Antibody Fv design against the RCK N-terminal domain of TrkA

The binder covered a mostly helical surface, rich in leucines and aromatic rings with polar side chains among them, on the RCK N-terminal domain of the potassium uptake protein TrkA from Azorhizobium caulinodans. Structures and outcomes alike came from comparing computed predictions, and nothing was measured.

Target sequence: AKRIIIGGGGNIGLYVAQELEKRNAAARIKVVESNRERAQAIAEGLSRSVVLHGDSLAREILDEAGVADSDTMIALTNDDRVNILSCLLAKQLGAQRILALVNEQGYAGFAHGLGIDAYV

Starting Fv: VH: EVQLVQSGAEVKKPGSSVKVSCKASGGTFSRYGISWVRQAPGQGLEWMGGIIPFFDKINYAQKFQGRVTITADESTSTAYMELSSLRSEDTAVYYCARLNLPTLELDIWGQGTLVTVSS VL: NFMLTQPHSVSESPGKTVTISCTRSSGNIGSLYFYWYQQRPGSAPTTVIYRNDQRPSGVPDRFSGSIDSSSNSASLTISGLKTEDEADYYCQSFDLLDFIGVFGGGTKLTVL

Here is the predicted structure of the unmutated complex.
């Protein structure tokens, strides 16, 4: 079973979590969302995923999410720098794969140089 | 090739401040971190603090908290370390070193700046 | 935060092998990467090992690094010692999350 951590519970993060639930019944999904109201809202839109209210850059939240034992960390916030940094932190903690959404094309090369699978 | 060039040696009185500059050449400054490391005569290396401009990350070793300020000017590719309330035990060579973000290695070091604190 | 403890000095004869230890005071040794720096008198430090066991280009393969969970330590091993290896050696680690670097106290290697 794959253990997947999603940073950011906006429209993209929710969509990706829902698609993973639908397509992979054995996936264990946790979504980290910094906005309390959005964390509550997206929990209602997910059937099996755990939603954590917190900062994806905080040690306490990364530990609670179980990043050290995760197969994949996917950073899907609307902030490219947060996405890149949270992936670096996840890799240092032990995540096997790190993927990030980047909106700025110039950041994709930087992210790839850091070992992040970056998607524009 | 990237080089870090530091400002020249300084002689300071106790109670004053010193500001050491570290100019990066030959590369993008904002995509690396800069650490400041000092070495008193006959002593070991001591990490003082660092900055990663791209992430707006700054932190200081607890020993120097409240006396050290690290800044960066991306337009000139220059980092600064300011140490205040100087004491004789602050006499040391002060290095800047680049934090390579892929590896987290301090991979390029400046030549060092001797700061002497004497009355 | 944590401390890194190294022996103050080690010595060994040319051609022999020396190992320099670096013990982490708290937390698991494997949670962070370790780096080793060589410093000769009057010079800035240079890297001999990064990310526990990797050698930069130009560093001879007689330098190796390792991690030992049971003793909570990192080690630098230098085989086939040469007189030019005489230097101070520092271990270092960096916690990106807290953005804190920590150096060991340094080890003077004497090659007799």
């Amino acid at each position: 079973a794959k253990r997947i951590i999603i940073g950011g519970g906006g429209n993209i993060g929710l969509y990706v979590a829902q698609e993973l639930e639908k397509r992979n019944a054995a996936a264990r999904i946790k979504v980290v969302e910094s906005n309390r109201e959005r964390a509550q809202a997206i929990a209602e839109g997910l059937s099996r995923s755990v939603v954590l209210h917190g900062d994806s850059l905080a040690r306490e939240i990364l530990d609670e999410a179980g990043v050290a034992d995760s197969d994949t960390m996917i950073a899907l916030t609307n902030d490219d720098r947060v996405n890149i940094l949270s992936c670096l932190l996840a890799k240092q903690l032990g995540a096997q794969r790190i993927l990030a959404l980047v909106n700025e094309q110039g950041y994709a090369g930087f992210a790839h140089g850091l070992g992040i699978d970056a998607y524009v | 090739e990237v080089q870090l060039v530091q400002s020249g040696a300084e002689v300071k009185k106790p109670g004053s401040s010193v500001k050491v500059s570290c100019k990066a050449s030959g590369g993008t400054f904002s995509r690396y971190g800069i650490s400041w490391v000092r070495q008193a005569p006959g002593q070991g290396l001591e990490w003082m603090g660092g900055i990663i401009p791209f992430f707006d990350k700054i932190n200081y070793a607890q020993k120097f908290q409240g006396r050290v300020t690290i800044t960066a000017d991306e337009s000139t590719s220059t980092a600064y370390m300011e140490l205040s309330s100087l004491r004789s035990e602050d006499t040391a060579v002060y290095y800047c070193a680049r934090l390579n973000l892929p590896t987290l290695e301090l991979d390029i070091w400046g030549q060092g700046t001797l700061v002497t604190v004497s009355s | 935060n944590f401390m890194l403890t190294q022996p103050h000095s080690v010595s060994e004869s040319p051609g022999k092998t020396v190992t320099i230890s670096c013990t982490r005071s708290s937390g698991n040794i494997g949670s962070l990467y370790f780096y080793w720096y060589q410093q000769r008198p009057g010079s800035a430090p240079t890297t001999v090992i990064y990310r526990n066991d990797q050698r930069p280009s130009g560093v001879p393969d007689r330098f190796s690094g390792s991690i030992d969970s049971s003793s909570n330590s990192a080690s630098l091993t230098i085989s086939g010692l040469k007189t030019e290896d005489e230097a101070d050696y520092y271990c270092q680690s960096f916690d990106l999350l807290d953005f804190i670097g920590v150096f060991g106290g340094g080890t003077k290697l004497t090659v007799l």

HC and LC mark the binder's heavy and light chains, numbered sequentially rather than by an antibody scheme. Initially, HC F54 lay against target R81, I84, Y107 and F110, and HC F55 against I84, L85 and L88, while LC CDR3 engaged R59, L88, L89 and Q92. Each candidate was made from the incumbent, the best design so far, and compared with it; mutations carried forward only when a candidate replaced it.

When it came to HC K57→G, predicted binding got far worse. The CDR2 lysine had only grazed target L85, yet with glycine the Fv could not be placed confidently. So light a contact hardly explained the loss; glycine may have loosened the loop carrying HC F54 and F55.

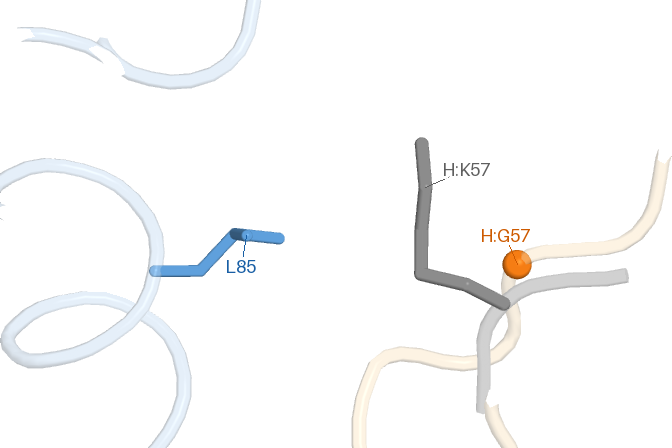
HC K57→G near target L85, with the old side chain gray, the new one orange and the target blue. Only one of the repeated predictions is pictured each time, with dashes for its possible hydrogen bonds; the text follows the consensus of the predictions, so the two can differ.

LC L96→N modified CDR3, and predicted affinity fell sharply. Leucine had rested on target L88 and L89 and made a backbone hydrogen bond to Q92, whereas asparagine yielded no reliable pose. A polar amide probably suited this greasy patch poorly.

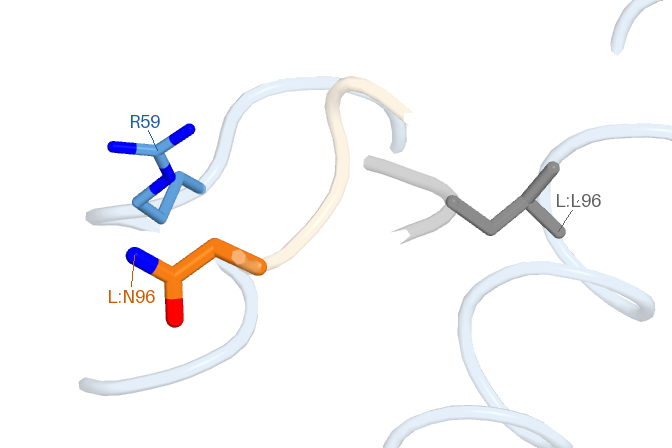
LC L96→N with target R59, the old binder overlaid on the new pose.

With HC R31→Q, LC L32→Y and LC D98→W, the Fv was predicted to bind about as well as the incumbent, which stayed. Glutamine kept the contact with target F110, and tyrosine brushed R59 where leucine had brushed Q92. Tryptophan found no steady partner, and both LC salt bridges to target R59 disappeared. New contacts, including LC L97 against target L93, may have compensated.

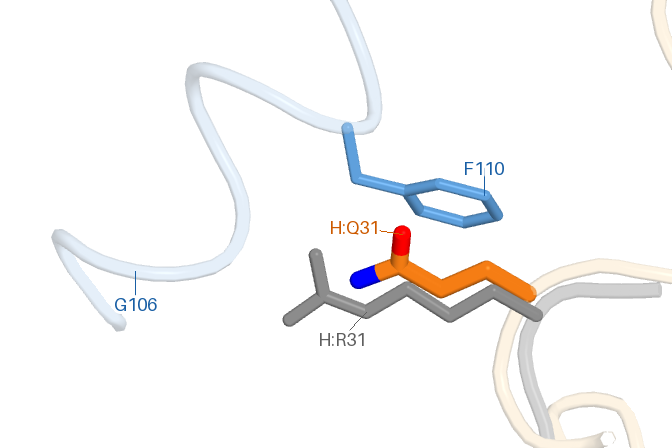
HC R31→Q with target G106 and F110.

As for HC R31→I, LC L32→T and LC L97→Y, modelled binding got worse. Isoleucine still met target F110, threonine made no lasting contact, and tyrosine added target A58 and L93 to R59 and L89. However, LC D95 lost its salt bridge and LC L96 left target L88. No single mutation could be blamed.

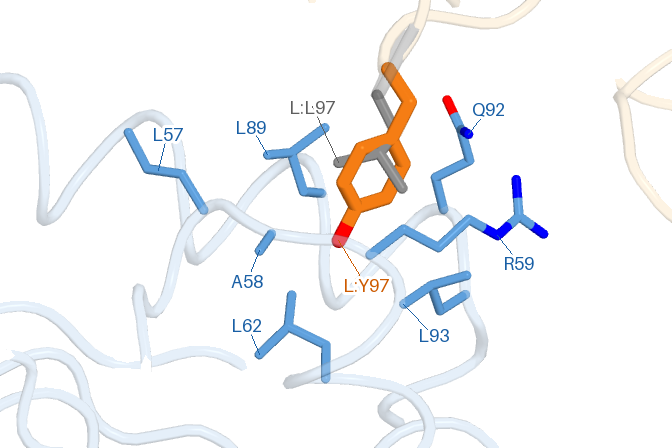
LC L97→Y among target A58, R59, L89 and L93.

LC S31→R altered CDR1, and predicted affinity rose. Serine had made no steady contact; arginine lay against target L93 and G94 and hydrogen-bonded to the L93 backbone. Its length probably brought a donor within reach of a free carbonyl at the helix end. This candidate became the incumbent.

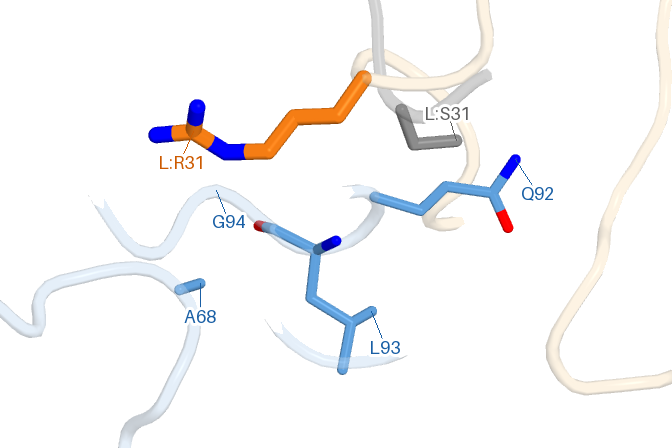
LC S31→R with target Q92, L93 and G94.

With LC R31→L, the Fv was expected to bind far more loosely. Leucine only skimmed target Q92, giving up the hydrogen bond and the packing at L93 and G94. New HC contacts did not make up for it, supporting the idea that this position needed reach and a polar tip.

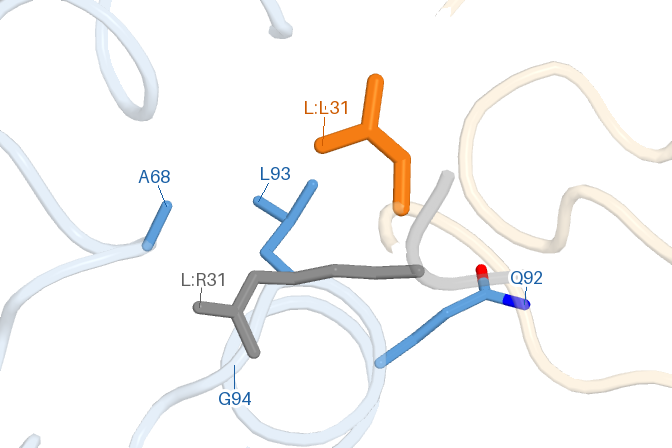
LC R31→L with target Q92, L93 and G94.

In the case of LC D95→H, computed binding got much worse. Aspartate had formed a salt bridge with target R59, which histidine scarcely reached, and HC F54 and F55 also lost contacts. A largely neutral ring was probably a poor substitute for a negative charge facing arginine.

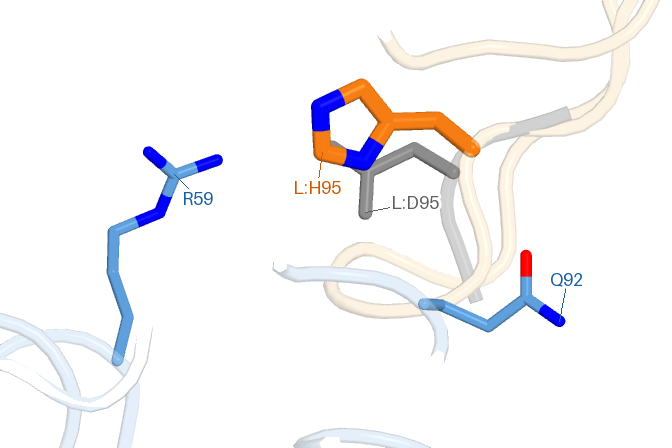
LC D95→H with target R59 and Q92.

LC D98→E lengthened an acidic side chain, and predicted affinity dropped steeply. Aspartate had paired with target R59, but glutamate held no steady contact despite carrying the same charge. Geometry seemed to matter, although the lost bridge was an incomplete explanation, since the earlier candidate with tryptophan here had held level without it.

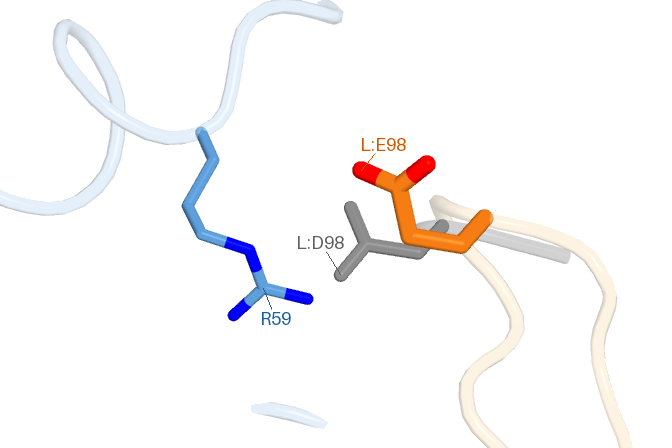
LC D98→E with target R59.

With HC L104→T, the modelled Fv probably bound more loosely. The CDR3 leucine had just reached target Q92, and the shorter threonine had no stable partner. LC L32 and F94 also lost contacts with target Q92, while LC R31 came near the like-charged target R59, any of which might have contributed.

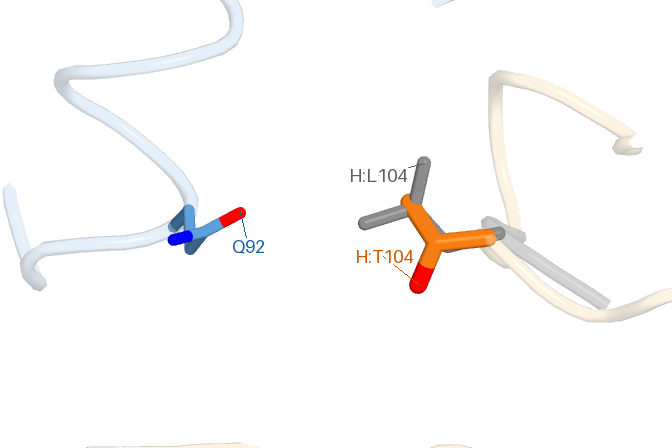
HC L104→T with target Q92.

When it came to LC L96→R, predicted binding got far worse. Arginine lay against target Q92 and L93, abandoning leucine's place on L88 and L89 and its backbone hydrogen bond. HC F55 and P102 lost packing too, suggesting that a long, charged residue here disturbed the seating of both chains.

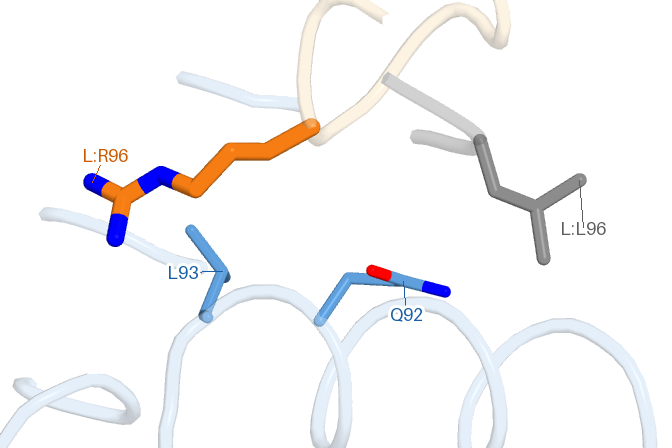
LC L96→R with target Q92 and L93, the old binder overlaid on the new pose.

HC K57→R exchanged one basic residue for another, and computed affinity rose. Arginine settled against target L85, which lysine had only grazed, perhaps because its flat guanidinium group offered more surface. Elsewhere, LC D95 gained a hydrogen bond to target Q92 as LC F94 lost one, and LC L97 reached target L93. The candidate took over as incumbent.

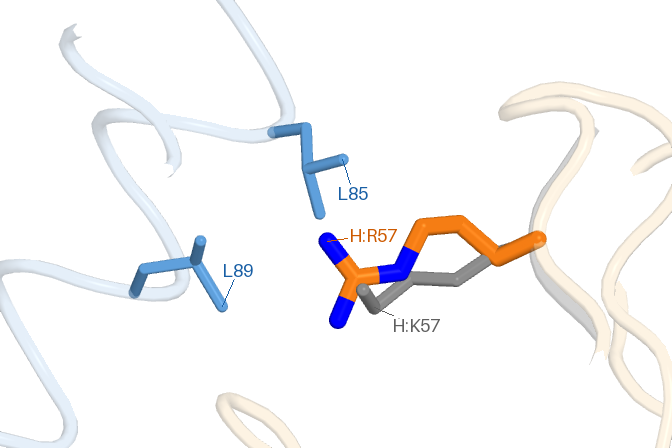
HC K57→R with target L85 and L89.

Carrying LC L96→H, the Fv was predicted to bind much more weakly. Histidine met target L93 instead of L89, and the backbone hydrogen bond to Q92 was gone. Asparagine, arginine and histidine had now all fared badly here, pointing to a need for leucine's shape or nonpolar character.

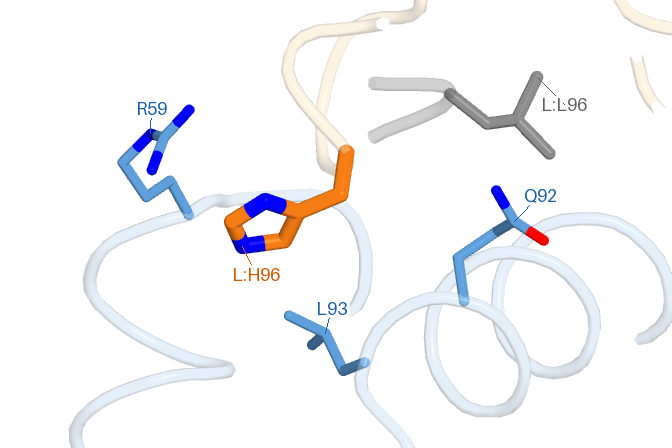
LC L96→H with target R59, Q92 and L93, the old binder overlaid on the new pose.

As for HC F54→W, HC L101→K and LC D98→G, expected binding got far worse. No dependable pose emerged. Previously, phenylalanine had sat among target R81, I84, Y107 and F110, leucine had brushed F110 and L114, and aspartate had paired with R59. Crowding, charge beside nonpolar surface and the missing acid were all plausible causes, but could not be separated.

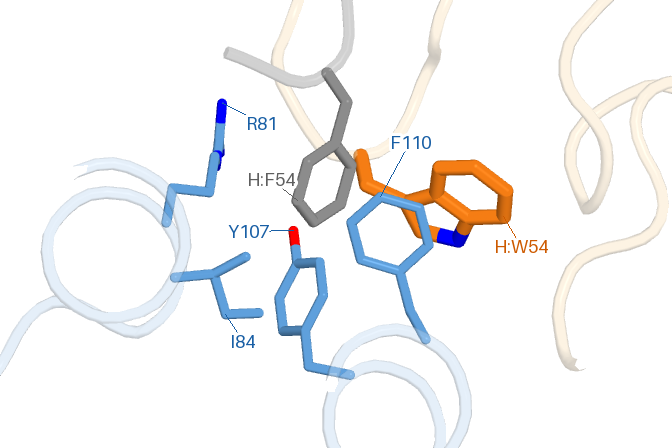
HC F54→W with target R81, I84, Y107 and F110.

HC R31→N, F54→L and P102→T modified all three HC CDRs, and predicted affinity fell. Asparagine preserved the contact with target F110. Leucine kept target R81 and F110 but no longer covered I84 or Y107, and threonine only skimmed G113 and L114, where proline had rested on L114. Thinner hydrophobic packing was the likely combined cost.

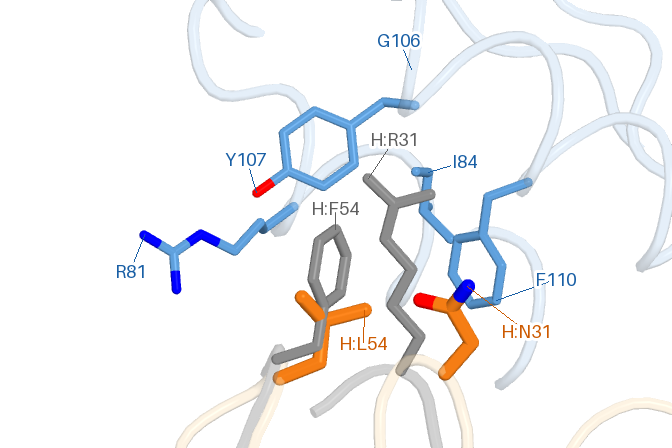
HC F54→L and R31→N with target R81, I84, Y107 and F110.

With HC P102→N, LC N28→S and LC L97→F, the Fv was predicted to bind slightly more tightly, and it became the incumbent. HC N102 kept target L114 and added backbone and side-chain hydrogen bonds to K91. LC F97 extended leucine's footprint to target L57, A58 and L62, while LC position 28 had no steady contact before or after. Losing the LC D98 salt bridge and the HC R57 packing may have limited the gain.

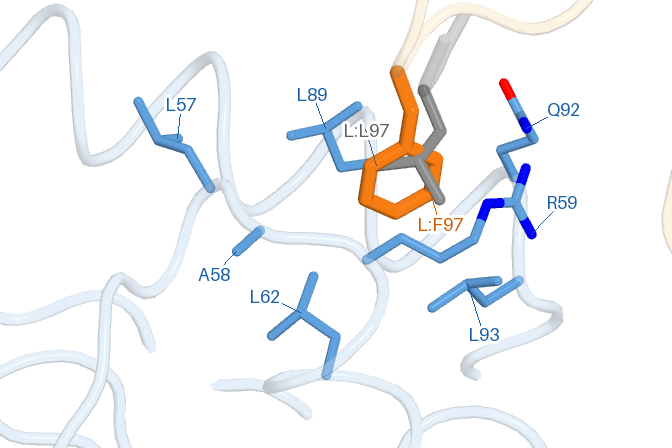
LC L97→F among target L57, A58, R59, L62, L89 and L93.

For HC R31→N alone, modelled binding stayed about where it was, and the incumbent remained. Either side chain lay against target F110. This suggested that the earlier loss with this mutation had come from its companions at HC positions 54 and 102.

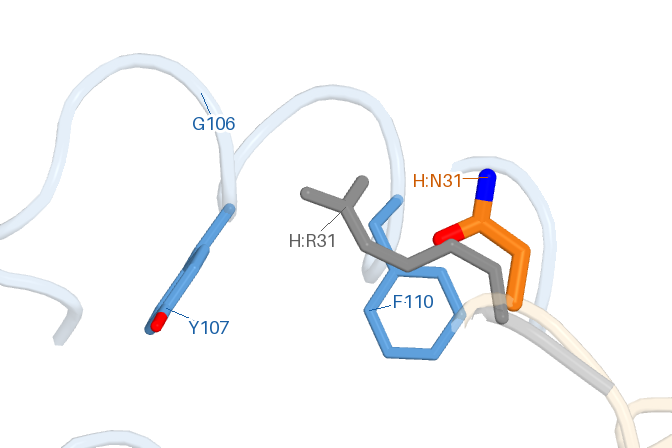
HC R31→N with target G106, Y107 and F110.

HC N102→Y put a ring into CDR3, and predicted affinity declined. Tyrosine leaned on target K91 and L114 but lacked asparagine's hydrogen bonds to K91. A compact polar group apparently served better here than extra bulk.

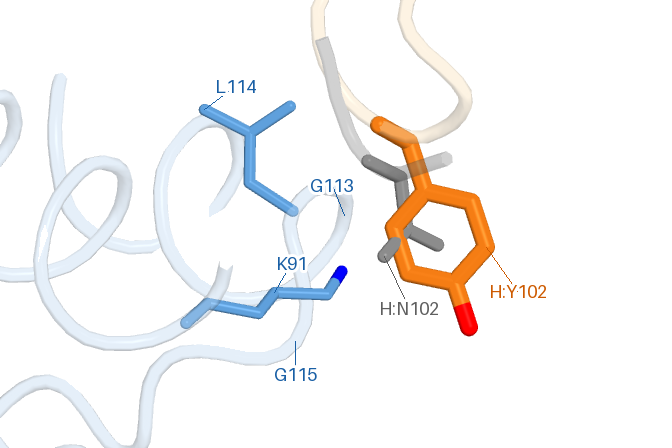
HC N102→Y with target K91 and L114.

With the reversion LC F97→L, the Fv was expected to bind more loosely. Leucine retained only target R59 and L89, letting go of L57, A58, L62, Q92 and L93. This isolated the phenylalanine as useful, probably because its ring spanned a hydrophobic patch too wide for leucine.

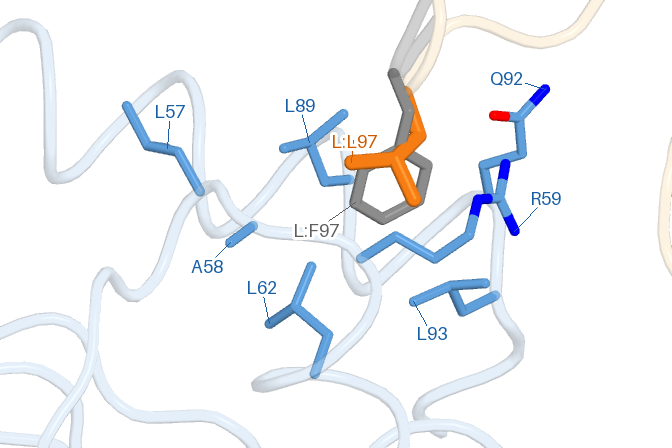
LC F97→L among target L57, R59, L62, L89 and L93.

When it came to HC R31→I, LC D95→W and LC F97→V, predicted binding got far worse. Isoleucine stayed on target F110. Tryptophan spread over target R59, L89, Q92 and L93 but forfeited aspartate's salt bridge and hydrogen bond, and valine reached only L57 and L89. Both LC changes echoed earlier losses, though their shares were unresolved.

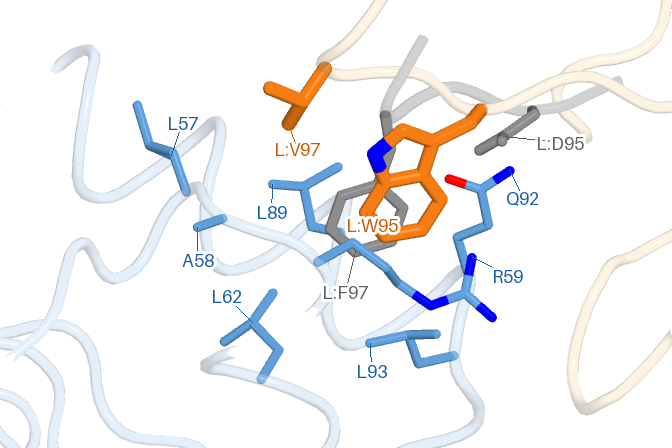
LC F97→V and D95→W with target L57, R59, L89, Q92 and L93.

The best design overall carried HC K57→R and P102→N with LC N28→S, S31→R and L97→F. It was predicted to bind far better than the starting Fv, with a confidently modelled interface.

Final Fv: VH: EVQLVQSGAEVKKPGSSVKVSCKASGGTFSRYGISWVRQAPGQGLEWMGGIIPFFDRINYAQKFQGRVTITADESTSTAYMELSSLRSEDTAVYYCARLNLNTLELDIWGQGTLVTVSS VL: NFMLTQPHSVSESPGKTVTISCTRSSGSIGRLYFYWYQQRPGSAPTTVIYRNDQRPSGVPDRFSGSIDSSSNSASLTISGLKTEDEADYYCQSFDLFDFIGVFGGGTKLTVL

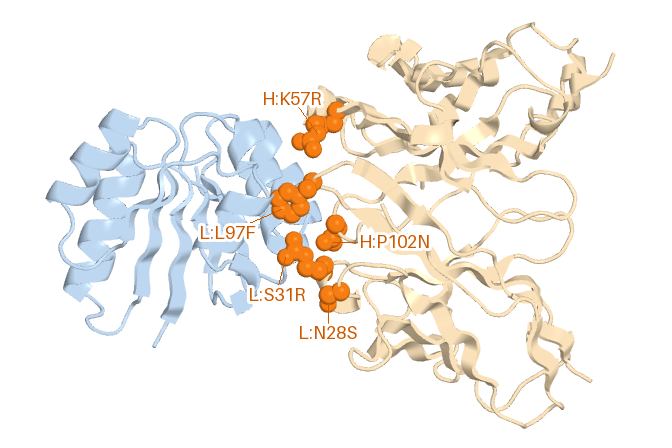
The final complex, with the target pale blue, the binder pale orange and side chains differing from the start as orange spheres.

Overall, the predictions favored hydrophobic cover of the target's helices, supported by well-placed polar groups. In LC CDR3, that meant leucine at 96 on target L88 and L89, phenylalanine at 97 across target L57, L62, L89 and L93, and aspartate at 95 facing target R59. They also favored arginine at LC 31, although its partners shifted: in the final model it formed a salt bridge with target D63 while lying near the like-charged R59.

On the HC side, the favored design kept phenylalanines at 54 and 55 over target I84, L85, L88, Y107 and F110, and a small hydrogen-bonding residue at 102 beside target K91. Arginine was preferred at HC 57, though its packing on target L85 did not persist, and HC 31 tolerated asparagine. The predictions argued against polar or charged residues at LC 96, removing the acid at LC 95, shrinking LC 97, glutamate at LC 98, leucine at LC 31, glycine at HC 57 and tyrosine at HC 102.